User: How can a nanobody grip a largely helical patch where leucines lie among charged and polar side chains? The target is a Pseudomonas protein-glutamate methylesterase, possibly just one domain of it.

Target sequence: MVVIGTSSGGLVALREMFGAMPEDFNAPIAITMHIGDRSLLPELLSTASPFPARFAKEGDLLIPGAVLIAPPGSHLLIGNGVVHLGHGAKENYCRPAIDPMFRSAAFSYRERAIAVLLTGELDDGTVGAQAVKSCGGVVVVQDPAEAESPSMPRSALDFFQVDHCLKLRAISPQLSELIRTSSERPNKNVS

Starting nanobody: QVQLQESGGGLVQAGGSLRLSCAASGTGASIEYGGWYRQAPGKERELVAGINKGGRTNYADSVKSRFTISRDNAKNTVYLQMNSLKPEDTAVYYCAAIIVSPTLEEYWGQGTQVTVSS

Computed backbone of the complex, before any changes:
């Protein structure tokens, strides 16, 4: 499963990343971008990629071929292969916030979770990405040198050892490789 | 600084037509995506129609074949032609756009009332 967090500069970064996404990409995708009461992110991504994108609803299935986006005012949480919408307190001054999505993906998907941090301000997503790595998942960050707002990817790089720090155009190919390699690995301590 | 200016709302009888316009102001502004949303009293805001830079469109099922979205790139304007209007089309209509000037950002209009009488 792929979970993506971004904020300032995220529209451009997500458009470019999804424009490079192969049609046979074989994993569920969930996105949290810091948005207010209204957002055009679903419309932008649906025109930029072969995958329909929409705001998540409570109970949505996490299946390949759809892109689910945290809606205004709710955290996107992941459990038992479905989406749960959290209406609790803001985290990192945000709702939706990146950390709750990453943390829930870490607990639910363990080593099958891939967290991606793109351009953004401040440090939302850093602690959640660390949780993904601690649960055996993979963490990818956008190269801060190219990010419109480098603080978010830089925060993760400063906080723990991320697995990949990549230029934006290299992220979608890397995700495809990680998904392919994950499905081919021999059995481990994973049920 | 970019602003969206909506026009063309008003009162119309059922079966009639209206054309909404949404113009993006600002030097060097370019519309990446433009759309129309509506919100009736007591209901959630919903997408009506959208159009991207390349001219690809999408429509809500409830307005397919009756409404047409189009754009004029020279004027940085998005249009919604609404035909065969029904009382259930009564709502505040909002223009929304993703605009490059010079970075890519979202903008929302203040809304225009459309009222369809029987």
């Amino acid at each position: 499963m792929v979970v993506i967090g971004t904020s300032s500069g995220g529209l451009v970064a997500l458009r470019e990343m999804f424009g490079a996404m192969p049609e046979d990409f074989n994993a569920p995708i969930a996105i949290t971008m810091h948005i207010g009461d209204r957002s055009l992110l679903p419309e932008l991504l649906s025109t930029a990629s072969p995958f329909p994108a929409r705001f998540a609803k409570e109970g949505d299935l996490l299946i390949p071929g759809a892109v689910l986006i945290a809606p205004p005012g709710s955290h996107l949480l992941i459990g038992n292969g479905v989406v749960h919408l959290g209406h609790g307190a803001k985290e990192n001054y945000c709702r939706p916030a990146i950390d709750p999505m990453f943390r829930s993906a870490a607990f639910s998907y363990r080593e099958r979770a891939i967290a991606v941090l793109l351009t953004g301000e401040l440090d939302d997503g850093t602690v959640g990405a660390q949780a993904v790595k601690s649960c055996g998942g993979v963490v990818v960050v956008q190269d801060p040198a190219e990010a419109e707002s480098p603080s978010m990817p830089r925060s993760a790089l400063d906080f723990f050892q991320v697995d990949h720090c990549l230029k934006l155009r290299a992220i979608s190919p890397q995700l495809s490789e990680l998904i392919r390699t994950s499905s081919e690995r021999p059995n481990k301590n994973v049920s | 600084q970019v602003q969206l200016q909506e026009s063309g709302g008003g009162l119309v009888q059922a079966g009639g037509s209206l054309r909404l316009s949404c113009a993006a102001s600002g030097t060097g502004a370019s519309i990446e995506y433009g759309g129309w949303y509506r919100q009736a009293p007591g209901k959630e805001r919903e997408l009506v129609a959208g159009i991207n830079k390349g001219g690809r469109t999408n429509y809500a099922d409830s307005v397919k074949s009756r409404f047409t979205i189009s754009r004029d790139n020279a004027k940085n304007t998005v249009y919604l032609q609404m035909n065969s209007l029904k009382p259930e089309d009564t709502a505040v209509y909002y223009c929304a756009a993703i605009i490059v000037s010079p970075t890519l950002e979202e903008y929302w209009g203040q809304g225009t009332q459309v009222t369809v009488s029987s």

Advisor: It has to cover hydrophobic target residues such as Leu11, Leu40 and Leu44 while accommodating the charges of Arg15, Arg38 and Glu43. All structures and binding effects here are a prediction model's presumably reasonable guesses, not measurements. Numbering runs sequentially along each chain, without an antibody scheme. Mutations are always in the binder, and each variant is compared with the working design, initially the starting nanobody.

User: What happens with Y33L and E106P together?

Advisor: Tyr33 in CDR1 rests against target Glu43. Glu106 in CDR3 touches target Leu11, Ser39 and Leu40, hydrogen bonding to the Leu40 backbone. Predicted binding is greatly reduced, and no reliable arrangement of the complex emerges. Proline cannot make glutamate's side-chain bond, but either mutation could be responsible.

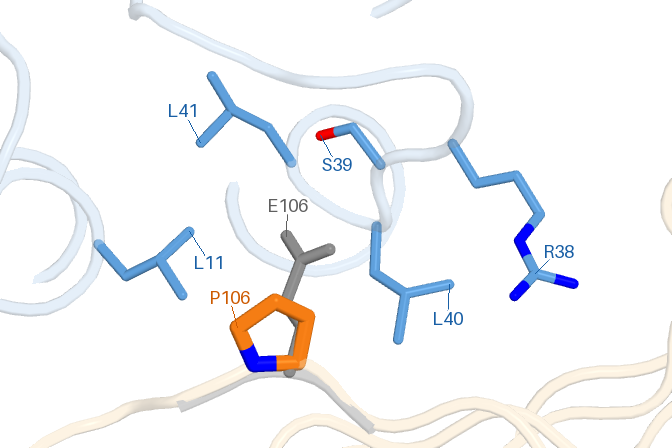
E106P overlaid on the earlier design's pose near target Leu11, Ser39 and Leu40, with the old side chain gray, the new one orange and target residues blue. Throughout, dashed lines are the polar contacts of just the one model drawn; the text counts only contacts that most of the models share.

User: What about I98V?

Advisor: Ile98 in CDR3 lies against target Leu40 and Leu44. Predicted binding is essentially unchanged, so isoleucine stays. Valine, one carbon smaller, keeps only the Leu40 contact, which suggests that reaching Leu44 is dispensable here.

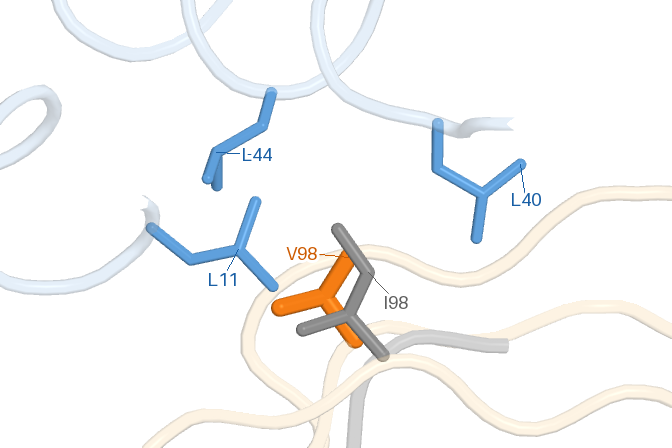
I98V beside target Leu11, Leu40 and Leu44.

User: And I98E?

Advisor: This replaces the same leucine-contacting isoleucine with an acid. The variant is expected to be a much weaker binder. Its placement is uncertain, plausibly because burying a charge among leucines is costly.

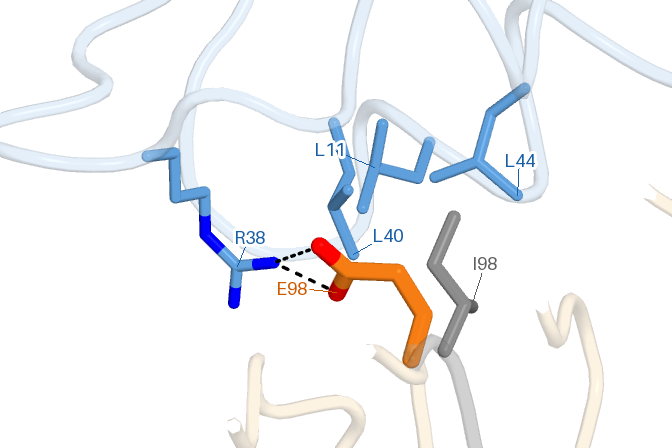
I98E with target Leu11, Arg38, Leu40 and Leu44.

User: How does Y33D fare?

Advisor: It removes the ring that meets target Glu43, and the calculation strongly disfavors it. No dependable binding geometry is found. Aspartate probably covers less surface while bringing one negative charge toward another.

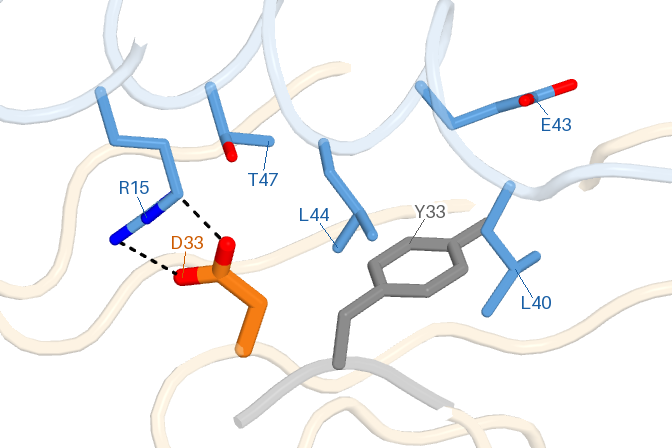
Y33D near target Glu43, Leu44 and Thr47.

User: What if I98L is combined with L104Q?

Advisor: Ile98 contacts target Leu40 and Leu44, while Leu104, also in CDR3, covers target Leu11 and Val12. The pair is predicted to destabilize the complex severely, leaving its structure unresolved. A polar amide may suit that hydrophobic spot poorly, or leucine's different branching may spoil the fit; the effects cannot be separated.

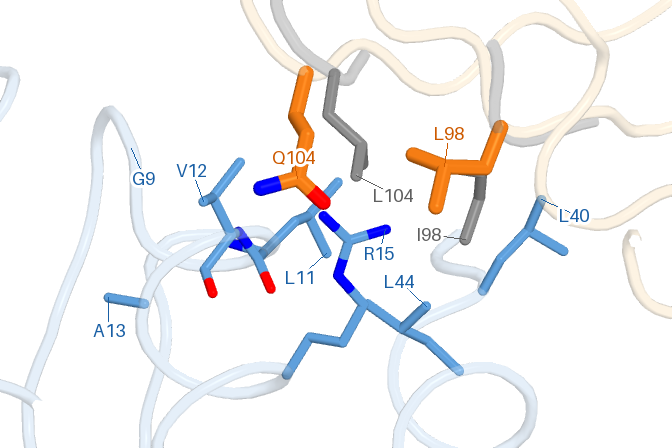
I98L and L104Q overlaid on the earlier pose, with target Leu11, Val12, Leu40 and Leu44.

User: What does E106Q do?

Advisor: The glutamate bonded to the target's Leu40 backbone becomes a neutral amide of similar size. Predicted binding is reduced, and the nanobody cannot be placed with confidence. Glutamine can still form hydrogen bonds, so the charged carboxylate may be the better partner for this target loop.

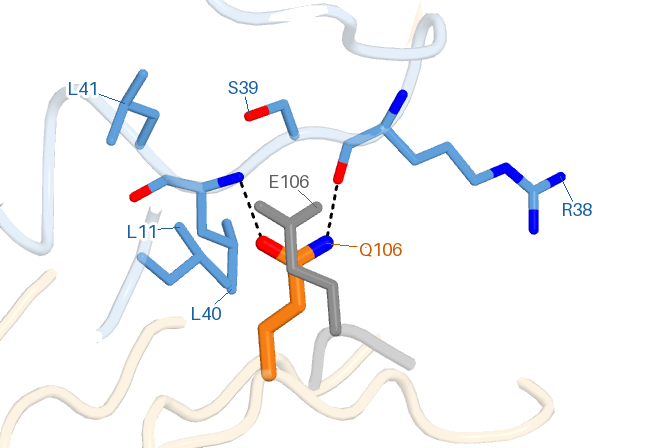
E106Q beside target Arg38, Ser39, Leu40 and Leu41.

User: And the same exchange in CDR1, E32Q?

Advisor: Glu32 forms a salt bridge with target Arg15. The mutation is predicted to impair binding greatly. There is no trustworthy model of the new contacts, but since glutamine roughly preserves the shape, the lost charge is the likely cause.

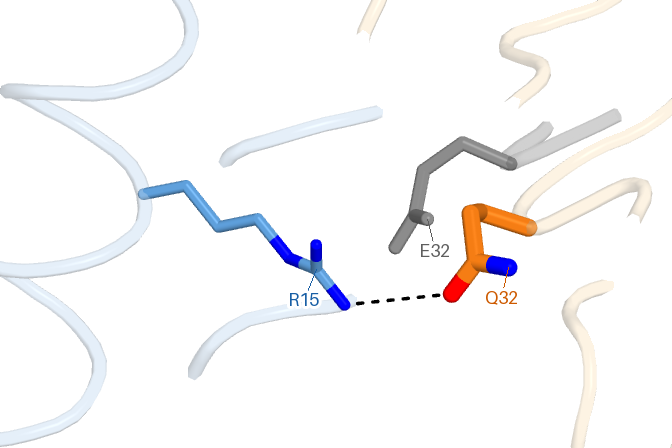
E32Q next to target Arg15.

User: What about N52S with I98D?

Advisor: Asn52 in CDR2 touches target Thr47, and Ile98 sits on target Leu40 and Leu44. A far weaker binder is expected, with no settled orientation. Aspartate may share glutamate's difficulty at position 98, although a contribution from N52S cannot be excluded.

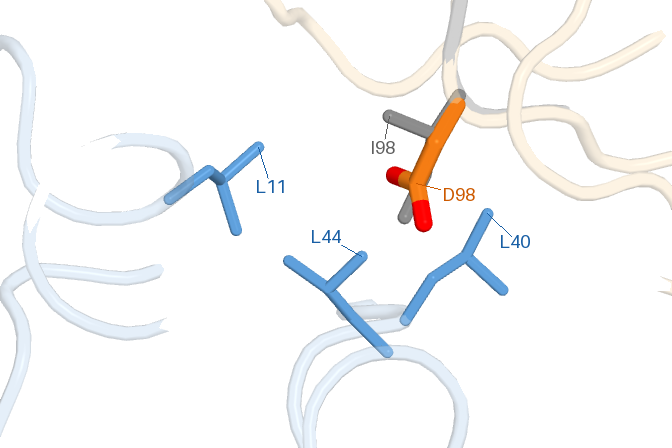
I98D overlaid on the earlier pose, near target Leu11, Leu40 and Leu44.

User: How does E106G compare?

Advisor: It deletes the side chain contacting target Leu11, Ser39 and Leu40. Predicted binding drops sharply, and the docking becomes uncertain. Glycine presumably gives up both the packing and the hydrogen bond, and may also loosen CDR3.

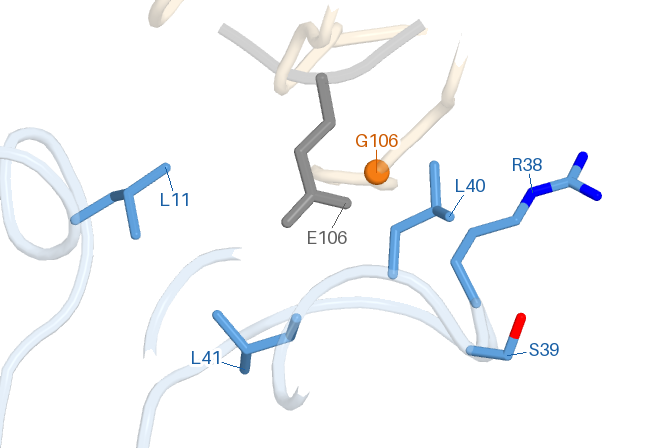
E106G with target Leu11, Ser39 and Leu40.

User: What comes of R56K plus L104M?

Advisor: Arg56 in CDR2 has no persistent partner on the target, while Leu104 touches target Leu11 and Val12. The pair is predicted to improve binding, and both mutations enter the working design. Lys56 hydrogen bonds to the backbone of target Ser46 and Ser49 and leans on Thr47, while Met104 keeps leucine's partners. Lysine's ammonium group may suit exposed carbonyls at the helix end, and flexible methionine may fit more closely, but neither can be credited alone.

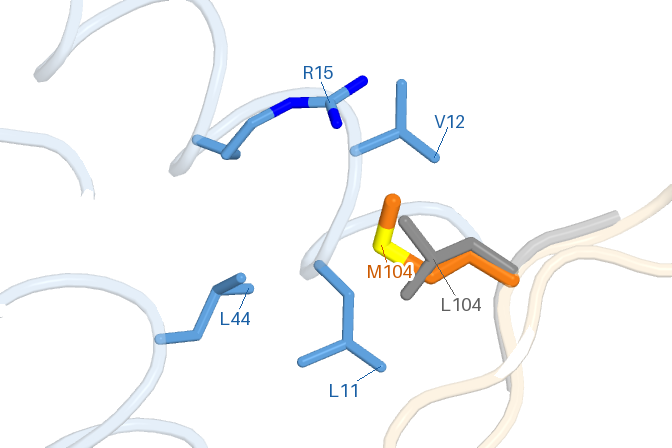
L104M beside target Leu11, Val12, Arg15 and Leu44.

User: What is the effect of A97V?

Advisor: Ala97 in CDR3 only grazes target Leu40. Valine is disfavored by the calculation, so alanine stays. The contact remains just as marginal and does not explain the loss.

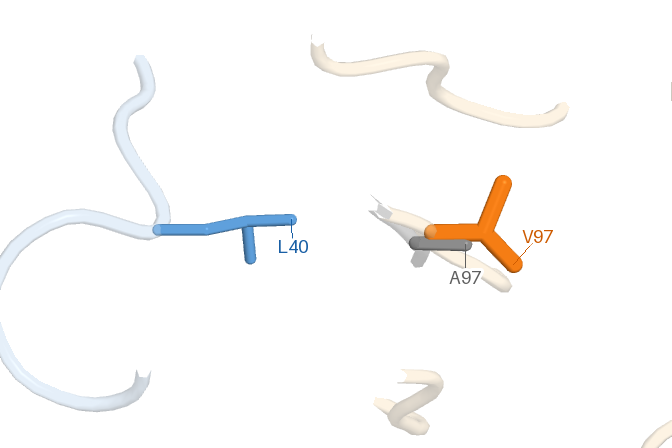
A97V near target Leu40.

User: What does I98V do in the current working design?

Advisor: Ile98 still contacts target Leu40 and Leu44. This time predicted binding is improved, and valine is carried forward. It again touches only Leu40, so its contacts do not account for the gain. The differing outcomes suggest that its effect depends on the background, which now includes Lys56 and Met104.

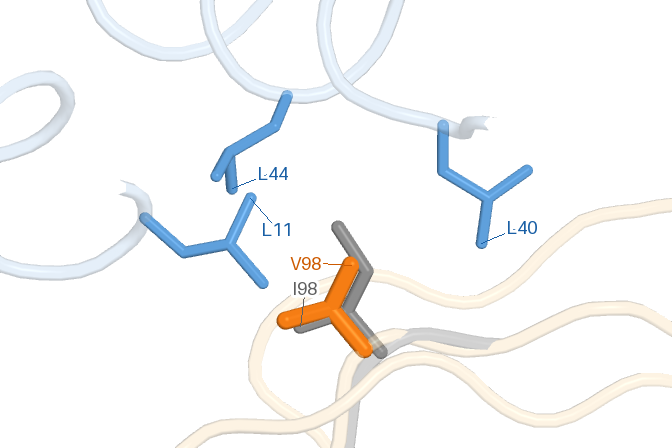
I98V among target Leu11, Leu40 and Leu44.

User: And E106P by itself?

Advisor: In this design, Glu106 lies against target Ser39 and Leu40, hydrogen bonding to the serine and to the leucine's backbone. Proline is predicted to destabilize the complex greatly, and no clear binding mode remains. Losing those bonds, perhaps along with a distorted CDR3, appears damaging even with the binder's Tyr33 intact.

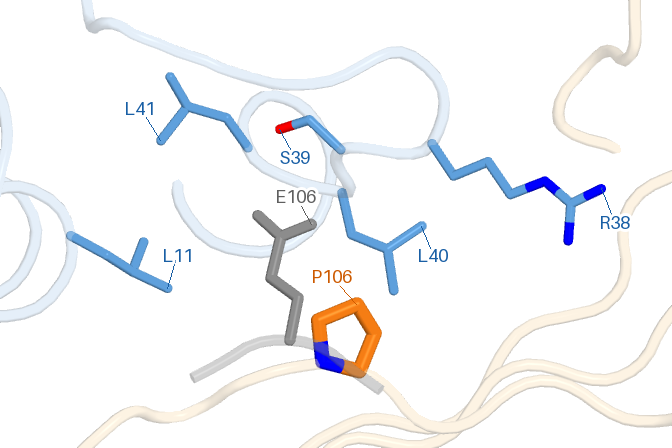
E106P beside target Arg38, Ser39 and Leu40.

User: How about E32L with E106L?

Advisor: Glu32 pairs with target Arg15, and Glu106 bonds to target Ser39 and Leu40. The calculation strongly disfavors this variant and yields no reliable interface. Leucine's side chain can replace neither polar interaction, a likely explanation that agrees with the single mutations at both positions.

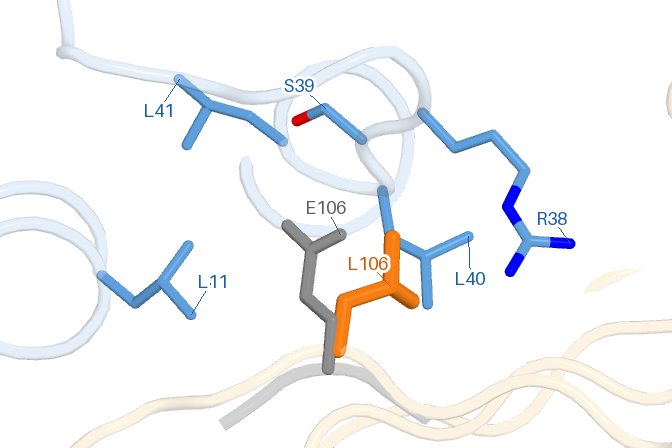
E106L overlaid on the earlier pose, with target Leu11, Ser39 and Leu40.

User: What happens with N58L?

Advisor: Asn58 in CDR2 makes only glancing contact with target Glu43 and Thr47. The variant is expected to be a much stronger binder and becomes the working design. Leu58 settles against target Glu43, Ser46 and Thr47. Elsewhere, binder Val98 now reaches target Leu44, and binder Trp108 hydrogen bonds to the target's Arg38 backbone. Even polar residues offer carbon surfaces, and leucine probably covers these better, perhaps seating the whole nanobody more snugly.

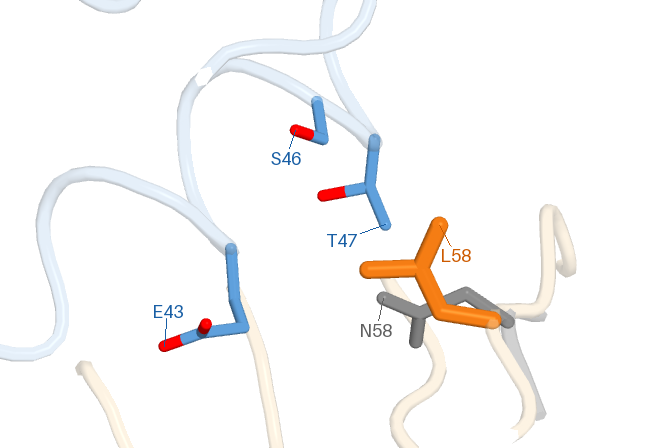
N58L with target Glu43, Ser46 and Thr47.

User: And A96K?

Advisor: Ala96 in CDR3 sits against target Leu40. Lysine is predicted to impair binding severely and is not kept. The resulting geometry is unclear, but a long, charged side chain probably fits poorly where a methyl group meets leucine.

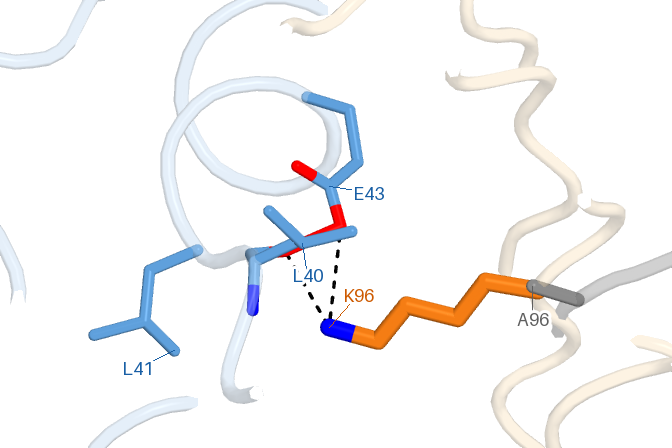
A96K near target Leu40, Leu41 and Glu43.

User: Which design comes out best overall?

Advisor: The one carrying R56K, N58L, I98V and L104M. Its interface is confidently modelled, and it is expected to be a much stronger binder than the starting nanobody.

Final sequence: QVQLQESGGGLVQAGGSLRLSCAASGTGASIEYGGWYRQAPGKERELVAGINKGGKTLYADSVKSRFTISRDNAKNTVYLQMNSLKPEDTAVYYCAAVIVSPTMEEYWGQGTQVTVSS

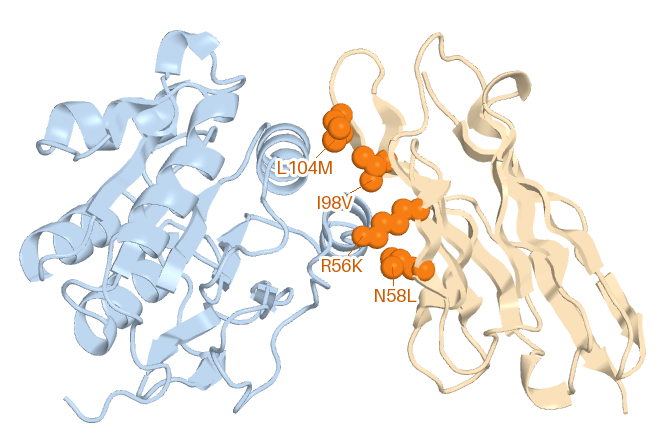
The final complex, with the target pale blue, the binder pale orange and side chains that differ from the start as orange spheres.

User: What does this target want from a binder?

Advisor: The predictions favor a hydrophobic center with specific polar partners around it. Target Leu40 is surrounded by binder Ala96, Val98 and Glu106, plus framework Tyr37 and Trp108. Small alanine suits position 96, and valine or isoleucine suits 98, with valine preferred in the later background. Nonpolar methionine or leucine at 104 covers target Leu11 and Val12.

Around this center, the calculation favors glutamate at 32 for target Arg15, and at 106 for the target loop containing Ser39 and Leu40. Along the target helix bearing Glu43 and Thr47, it favors aromatic Tyr33 and nonpolar Leu58 on the binder, the latter giving the largest predicted gain. Binder Lys56 adds bonds to the target backbone, though its benefit is seen only together with Met104.

The predictions argue against charges at 96 or 98, an acid at 33, extra bulk at 97, and replacing either Glu32 or Glu106, even with glutamine.